# A helical minibinder on a pentapeptide repeat protein

The target is a pentapeptide repeat protein, or one domain of it, from cyanobacteria of the order Nostocales. The site spans loops of successive repeats, where acidic side chains lie among small polar residues and exposed isoleucine and valine.

Target sequence: MKADQLLKNYAAGVRDFTGVNLSEANLREADLSGIILDRAILDGANLSHANLAQASLIEADLNGANLSNADLSGSNLSGAILDGAILDGAAMDGANLSQADLTVAKLIDTNLSEADLQEASLIAANLDGADLSGADLTVADLSQANLTQADLNQTNLSGANLDGANIEGTILDENV

Starting minibinder, 70 residues: SRPSKRVEKLLKRTVEVFEEEGVSEKTIADFLNEAYRFWNGFPEKNEEALKQFREFIRYLIRKIFGAHKQ

This is the structural model for those sequences.
């Protein structure tokens, strides 16, 4: 489906686009709040500055997608494939990212406050300056991640793997 | 194939991360050779192969950064 057809259908009140192929689609700045894109193919799509608040993206393929500065607040990204995605500056407060694959994703200055990241893969992800306050990272894999200056206040790290992670400037940093 | 396109995107982003972290060009080339050898070894390049490939790439990332930080 082309991006313009998606936007026309959304404007007409259609919300369920489960499994749609939007690979490399240009959806920059699109207003898609509350859209259902479960299992959608969005690899390499440009969703920068898009409004995806409260969207459902369960098991969506977002490999290498550009979500910089997108609003994903309260969205459901459980099981989503976000490896290599760019999420810098995105709002993801209260998002469900349980079991998501964020391997090598860029999450610089991302708002992940109160997010569910249980069992997520964040291996070698860049979380520099991210807000993870109140987030649930239970059993998350943060090995080799850059957590420099991340806000980990009230963050649940039970069972998380922090091997080789950079924790400078966080509440976990004992070498200040 | 679609799984092969996803492999290429993962490797491209992983190489960018290695470059940002100052991993040597030789180590990056060795990584890519090993990654493609592993991928090309699957008789069927399906979703199960892609899942196993991702696990292998995670192993390589940990190994490379473990050595790099020491």
């Amino acid at each position: 489906m082309k991006a313009d057809q998606l936007l026309k259908n959304y404007a007409a009140g259609v919300r369920d686009f489960t499994g749609v192929n939007l690979s490399e689609a240009n959806l920059r700045e699109a207003d898609l709040s509350g859209i259902i894109l479960d299992r959608a193919i969005l690899d390499g799509a440009n969703l920068s500055h898009a409004n995806l608040a409260q969207a459902s993206l369960i098991e969506a393929d977002l490999n290498g997608a550009n979500l910089s500065n997108a609003d994903l607040s309260g969205s459901n990204l459980s099981g989503a494939i976000l490896d290599g995605a760019i999420l810098d500056g995105a709002a993801m407060d209260g998002a469900n990212l349980s079991q998501a694959d964020l391997t090598v994703a860029k999450l610089i200055d991302t708002n992940l406050s109160e997010a569910d990241l249980q069992e997520a893969s964040l291996i070698a992800a860049n979380l520099d300056g991210a807000d993870l306050s109140g987030a649930d990272l239970t059993v998350a894999d943060l090995s080799q991640a850059n957590l420099t200056q991340a806000d980990l206040n009230q963050t649940n790290l039970s069972g998380a793997n922090l091997d080789g992670a950079n924790i400078e400037g966080t509440i976990l940093d004992e070498n200040v | 194939s679609r799984p092969s396109k996803r492999v290429e995107k993962l490797l491209k982003r992983t190489v960018e991360v290695f470059e940002e972290e100052g991993v040597s060009e030789k180590t990056i080339a060795d990584f890519l050779n090993e990654a493609y050898r592993f991928w090309n070894g699957f008789p069927e390049k399906n979703e199960e192969a892609l899942k196993q490939f991702r696990e292998f790439i995670r192993y390589l990332i940990r190994k490379i950064f473990g050595a790099h930080k020491q």

All structures and outcomes here come from computation, not from experiment.

The binder's first helix runs from target Glu24 and Asp43 toward Val104, while its third helix crosses target Ile81, Asp101, Ile123, Asp141 and Gln144. Each candidate is made from, and compared with, the best design so far, called the baseline.

## The middle of the first helix

With Arg13→Glu, the binder is predicted to bind more weakly. Arg13 lies against target Gly84, Val104 and Lys106 and hydrogen-bonds to the Val104 backbone. Glutamate removes a positive charge beside Lys106, but it is shorter and cannot donate that bond. This may be the cost, although the candidate cannot be placed reliably enough to tell.

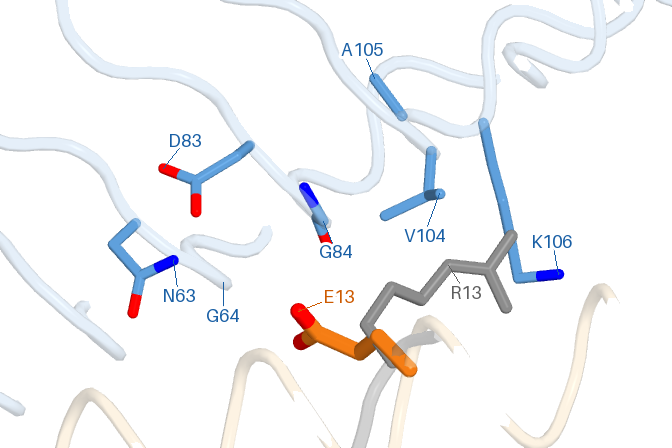
Arg13→Glu near target Gly84, Val104 and Lys106, with the old side chain gray, the new one orange and target residues blue. The close-ups each come from a single predicted structure, whose polar contacts are dashed; a bond that most other predictions lack is treated as absent in the text.

Lys9→Arg is predicted to boost binding greatly. Arginine keeps the lysine's salt bridges to target Glu24 and Asp43, and adds close contact with Asp43 and Asn63 and a hydrogen bond to Asn63. Its broad guanidinium group probably suits this cluster of oxygen atoms. Elsewhere, binder Ser1 gains hydrogen bonds to target Ser23 and Asp43, while binder Arg54 loses its salt bridge to target Asp101. The change enters the baseline.

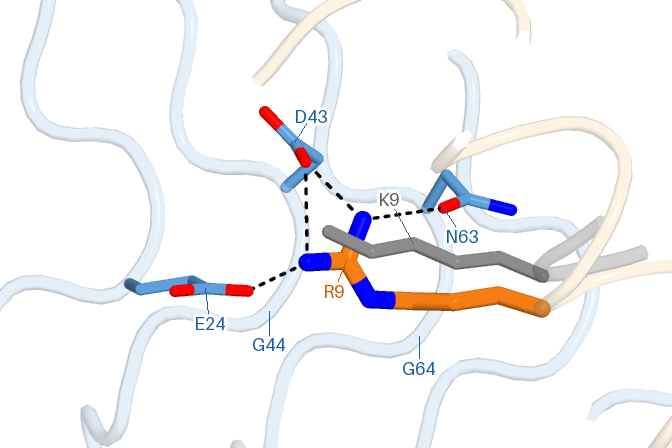
Lys9→Arg beside target Glu24, Asp43 and Asn63.

## The amino terminus and the helix faces

A candidate carrying Ser1→Gly and Ile61→Asn is a far poorer predicted binder. Glycine lacks the hydroxyl that bonds to target Asp43, and asparagine puts a polar amide where binder Ile61 meets the nonpolar target Ile123. Either could matter, but the modelled placement is uncertain and the effects cannot be separated.

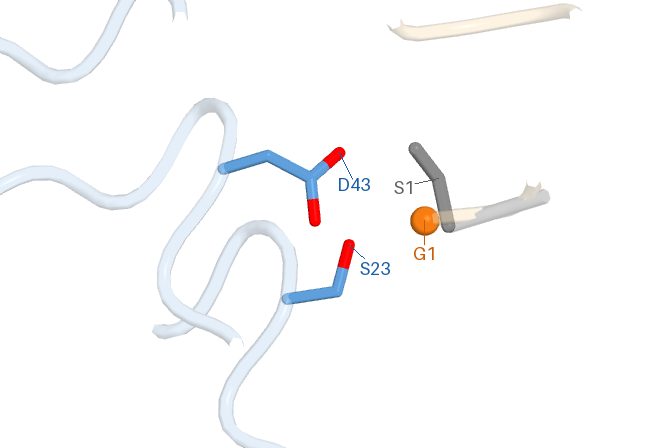
Ser1→Gly with target Ser23 and Asp43.

Leu10→Phe is predicted to diminish binding sharply. Leucine rests against target Asp83, and the ring extends this contact to Thr103 and Val104. However, target Asn63 loses its hydrogen bond from binder Arg9 and its packing against binder Arg6. The extra bulk may shift the helix away from these partners.

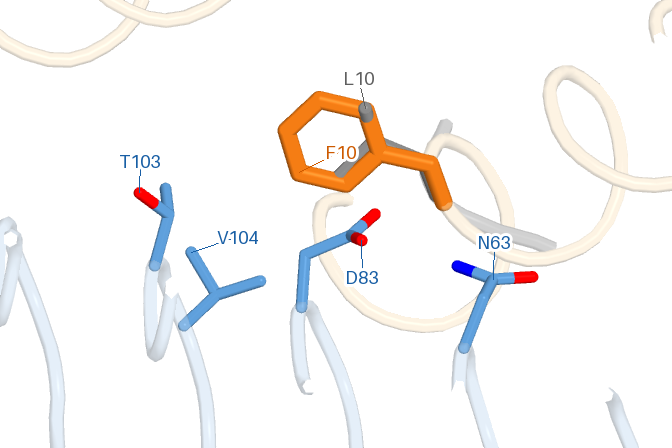
Leu10→Phe among target Asn63, Asp83, Thr103 and Val104.

Together, Arg6→Tyr and Arg62→Val leave predicted binding about the same. The arginines' salt bridges, to target Asp61 and Asp141 respectively, disappear, as do the hydrogen bonds of binder Ser1. Binder Arg2 may compensate by settling against target Ile41 and pairing with Asp43. Neither change is kept.

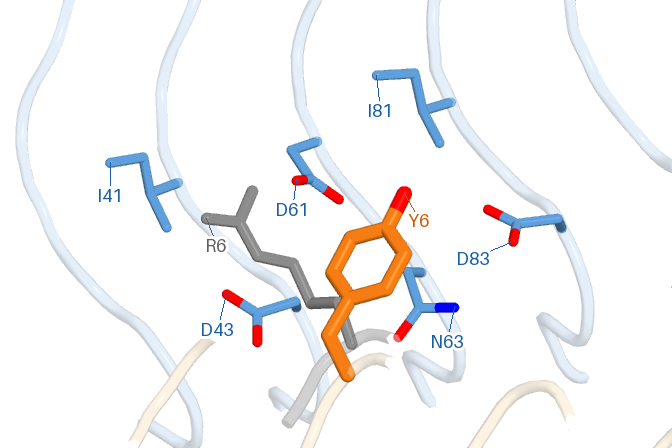
Arg6→Tyr near target Asp43, Asp61 and Asn63.

The Ser1→Gln candidate is predicted to bind worse. Serine hydrogen-bonds to target Ser23 and Asp43, whereas glutamine finds no lasting partner. The longer side chain may fit poorly here, and no new contact appears to offset the loss.

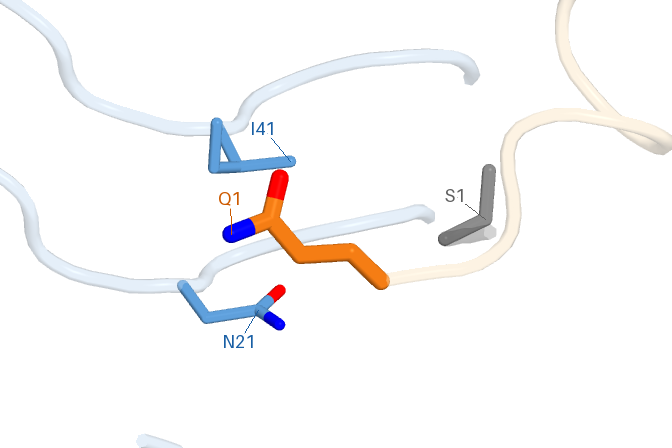
Ser1→Gln near target Asn21 and Ile41, with the old binder laid onto the new pose.

Val17→Leu gives a poorer predicted binder. Either residue touches target Val104, but with leucine, binder Arg9 loses its bond to target Asn63 and binder Ile61 leaves target Ile123. A new contact between binder Phe65 and target Ala124 apparently does not make up for this. As at position 10, added bulk may disturb the seating of the helices.

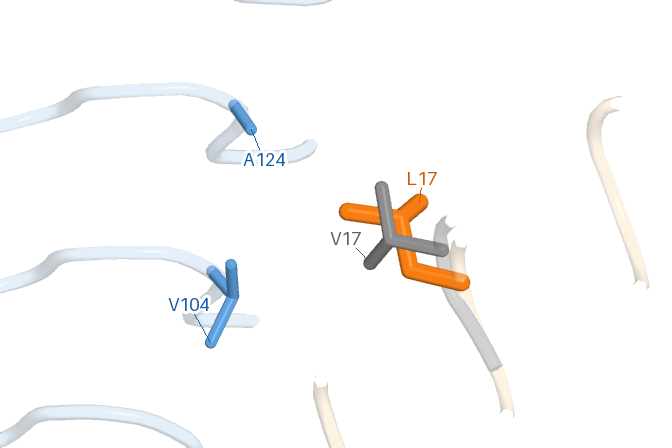
Val17→Leu with target Val104 and Ala124.

## The acidic patch around target Asp43

With Arg6→Glu, the design is predicted to bind more tightly, and it becomes the baseline. Position 6 keeps its contact with target Asp43 and Asn63, including a backbone hydrogen bond to the latter, but trades a salt bridge to Asp61 for like charges near Asp43 and Asp61. Its own contacts therefore do not explain the gain. The benefit may be indirect: although binder Ser1 loses its hydrogen bonds, binder Arg2 now lies along target Ile41 and Asp43 and takes over the pairing with Asp61.

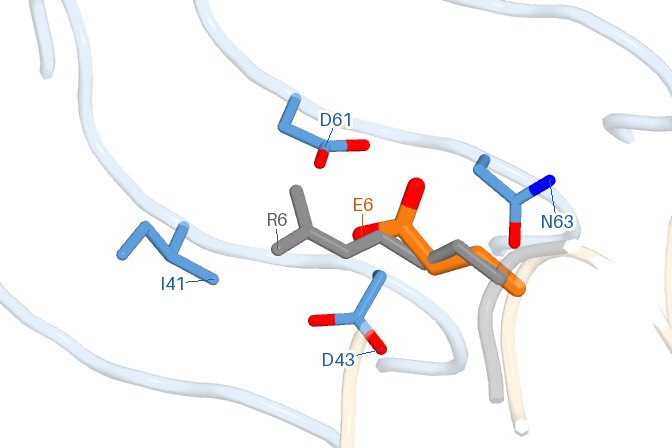
Arg6→Glu among target Ile41, Asp43, Asp61 and Asn63.

Arg9→Val is predicted to diminish binding greatly. The salt bridges to target Glu24 and Asp43 and the hydrogen bond to Asn63 vanish, and valine only grazes Asn63 and Gly64. Binder Arg13 also loses its bond to the backbone of target Val104. A short, neutral side chain seems unable to serve this patch.

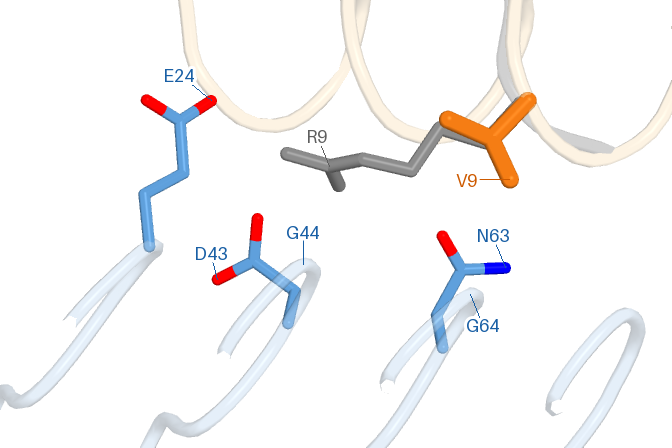
Arg9→Val near target Glu24, Asp43, Asn63 and Gly64.

The Arg9→Tyr candidate is predicted to bind much more weakly. Tyrosine hydrogen-bonds to target Glu24 and covers Asp43, Gly44, Asn63 and Gly64, but it forms no salt bridge, and binder Glu6 loses its backbone bond to target Asn63. Covering the surface appears to be no substitute for matching its charge.

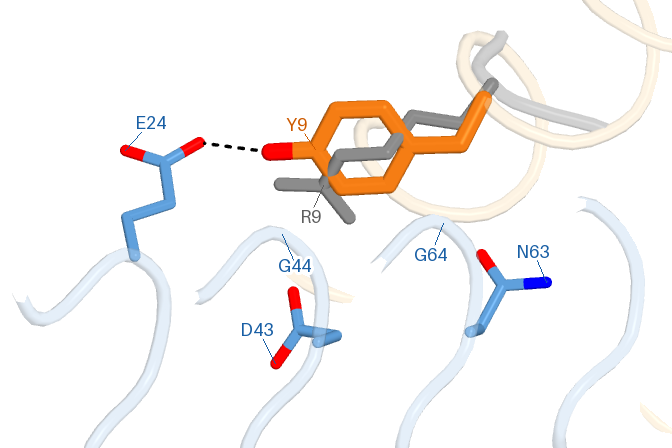
Arg9→Tyr beside target Glu24, Asp43, Gly44 and Asn63.

## The central repeats and the acidic edge

Combining Leu10→Lys with Arg13→Met yields a far poorer predicted binder. Lysine might in principle pair with target Asp83, which leucine touches, while methionine cannot reproduce arginine's hydrogen bond to target Val104. No dependable arrangement of the complex emerges, so neither idea can be checked and neither change can be singled out.

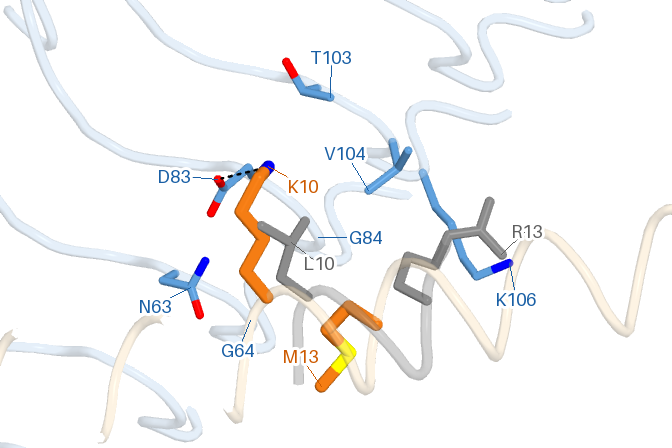
Leu10→Lys and Arg13→Met near target Asp83, Gly84, Val104 and Lys106.

With Arg54→Trp in the third helix, the binder is predicted to bind far worse. Tryptophan sits against target Ile81 as arginine does, but binder Glu6 and Arg9 lose their hydrogen bonds to target Asn63, and binder Arg58 parts from target Thr103. These scattered losses suggest that the rigid ring alters how the whole binder sits.

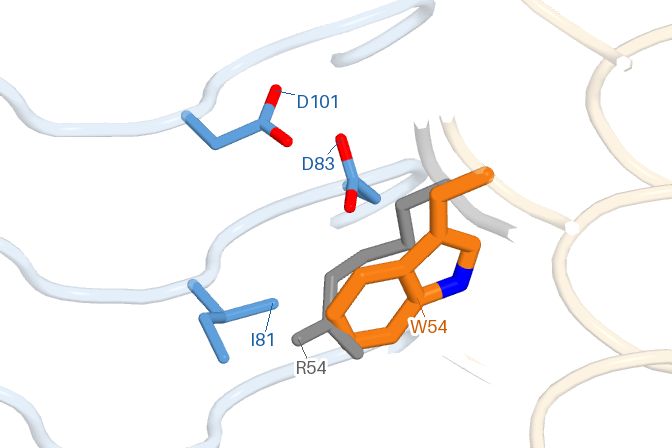
Arg54→Trp with target Ile81, Asp83 and Asp101.

Arg9→His is predicted to diminish binding severely. Histidine merely brushes target Glu24, Gly44, Asn63 and Gly64, with none of arginine's salt bridges. It is shorter and mostly uncharged at neutral pH. Taken with lysine, valine and tyrosine, this suggests that position 9 needs reach, positive charge and a broad hydrogen-bonding group together.

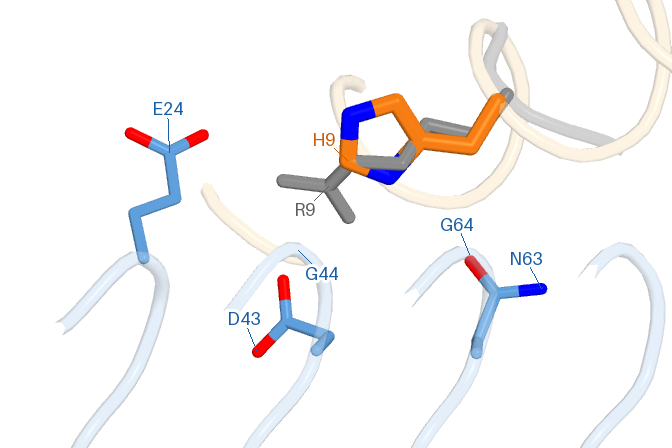
Arg9→His near target Glu24, Gly44, Asn63 and Gly64.

The Arg13→Phe candidate is predicted to bind much more weakly. The ring lies over target Gly64 and Gly84, giving up arginine's contact with Val104 and Lys106 and its bond to the Val104 backbone. Binder Glu6 also loses its bond to target Asn63. Glutamate, methionine and phenylalanine all lack a side-chain hydrogen-bond donor, which may be their shared weakness at position 13.

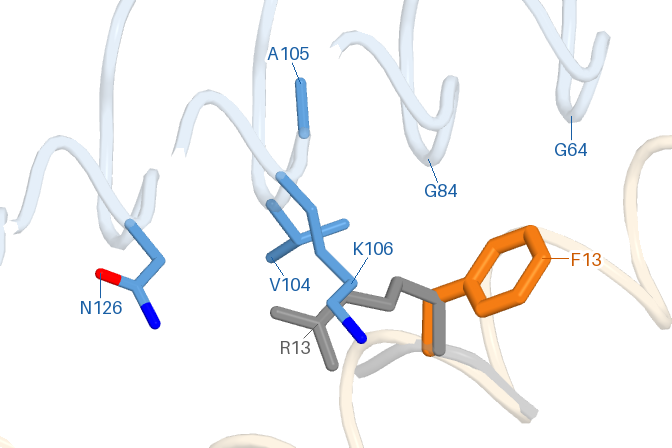
Arg13→Phe among target Gly64, Gly84, Val104 and Lys106.

Arg2→Ser and Glu6→Tyr together make a much poorer predicted binder. Serine retains neither arginine's contact with target Ile41 and Asp43 nor its salt bridge to Asp61. Tyrosine spreads over target Asp61, Asn63 and Ile81 and hydrogen-bonds to Asp83, while binder Arg9 loses its bond to target Asn63. Tyr6 is tolerated in the earlier candidate that keeps Arg2, which points toward position 2, although no candidate isolates it.

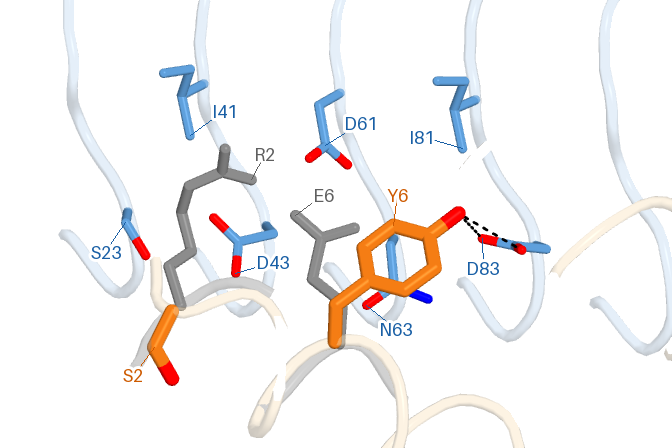
Arg2→Ser and Glu6→Tyr near target Ile41, Asp61, Asn63 and Asp83.

## The third helix at target Ile123 and Gln144

With Arg62→Lys and Phe65→Leu, the design is predicted to bind better. Lysine preserves the salt bridge to target Asp141 and adds contact with Ile123, while leucine replaces the ring against target Gln144. The slimmer side chains may fit more comfortably, but the credit belongs to the pair. Both enter the baseline.

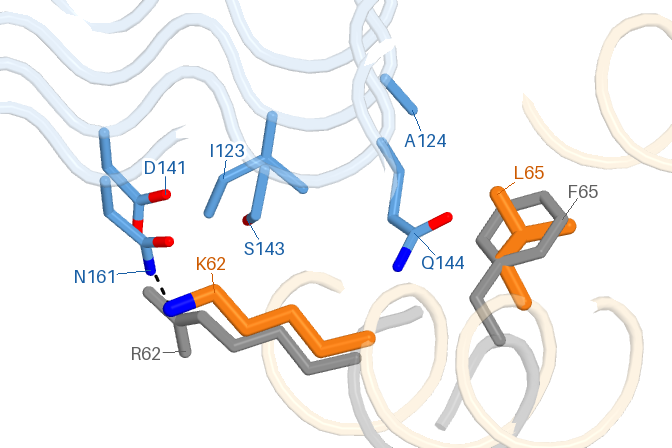
Arg62→Lys and Phe65→Leu beside target Ile123, Asp141 and Gln144.

Lys62→Arg with Leu65→Ala is predicted to diminish binding. Position 62 still meets target Ile123 and Asp141, and position 65 still touches target Gln144, so the contacts offer no clear explanation. Alanine may bury less surface, but its effect cannot be separated from the return of arginine.

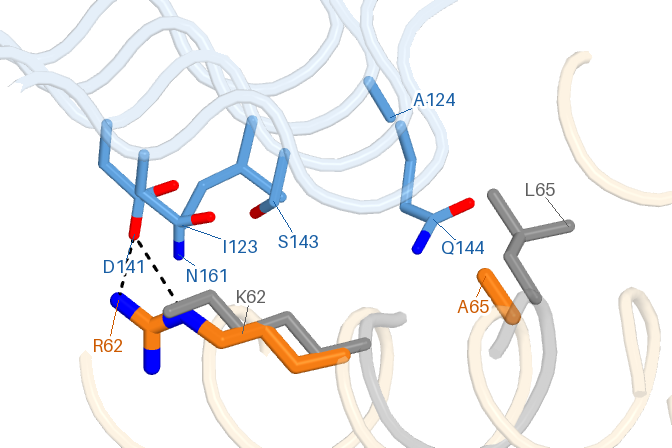
Lys62→Arg and Leu65→Ala beside target Ile123, Asp141 and Gln144.

## The interface as a whole

The best design carries Arg6→Glu, Lys9→Arg, Arg62→Lys and Phe65→Leu. It is predicted to bind far more tightly than the start, and its interface is modelled with confidence.

Final sequence: SRPSKEVERLLKRTVEVFEEEGVSEKTIADFLNEAYRFWNGFPEKNEEALKQFREFIRYLIKKILGAHKQ

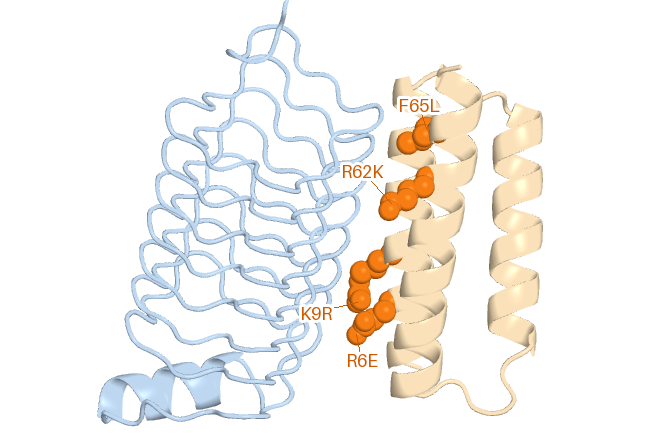
The final complex, with the target pale blue, the binder pale orange and the side chains that differ from the start as orange spheres.

The predictions favor long, positive, hydrogen-bonding side chains along the binder's first helix. The clearest cases are Arg9, facing target Glu24, Asp43 and Asn63, and Arg13, reaching the backbone of target Val104. Binder Arg2 probably helps by pairing with target Asp61. Positive charge is not favored everywhere, since glutamate outranks arginine at binder position 6.

On the third helix, the favored arrangement combines Lys62, at target Ile123 and Asp141, with Leu65 at target Gln144. It retains binder Arg54 against target Ile81, binder Ile61 against target Ile123, and the untested salt bridge from binder Arg58 to target Asp101.

The predictions argue against neutral replacements at binder positions 9 and 13, glutamate at 13, glutamine at 1, and extra bulk at 10, 17 and 54. On this surface, a larger side chain can keep or extend its own contacts while the binder loses hydrogen bonds elsewhere, most often at target Asn63.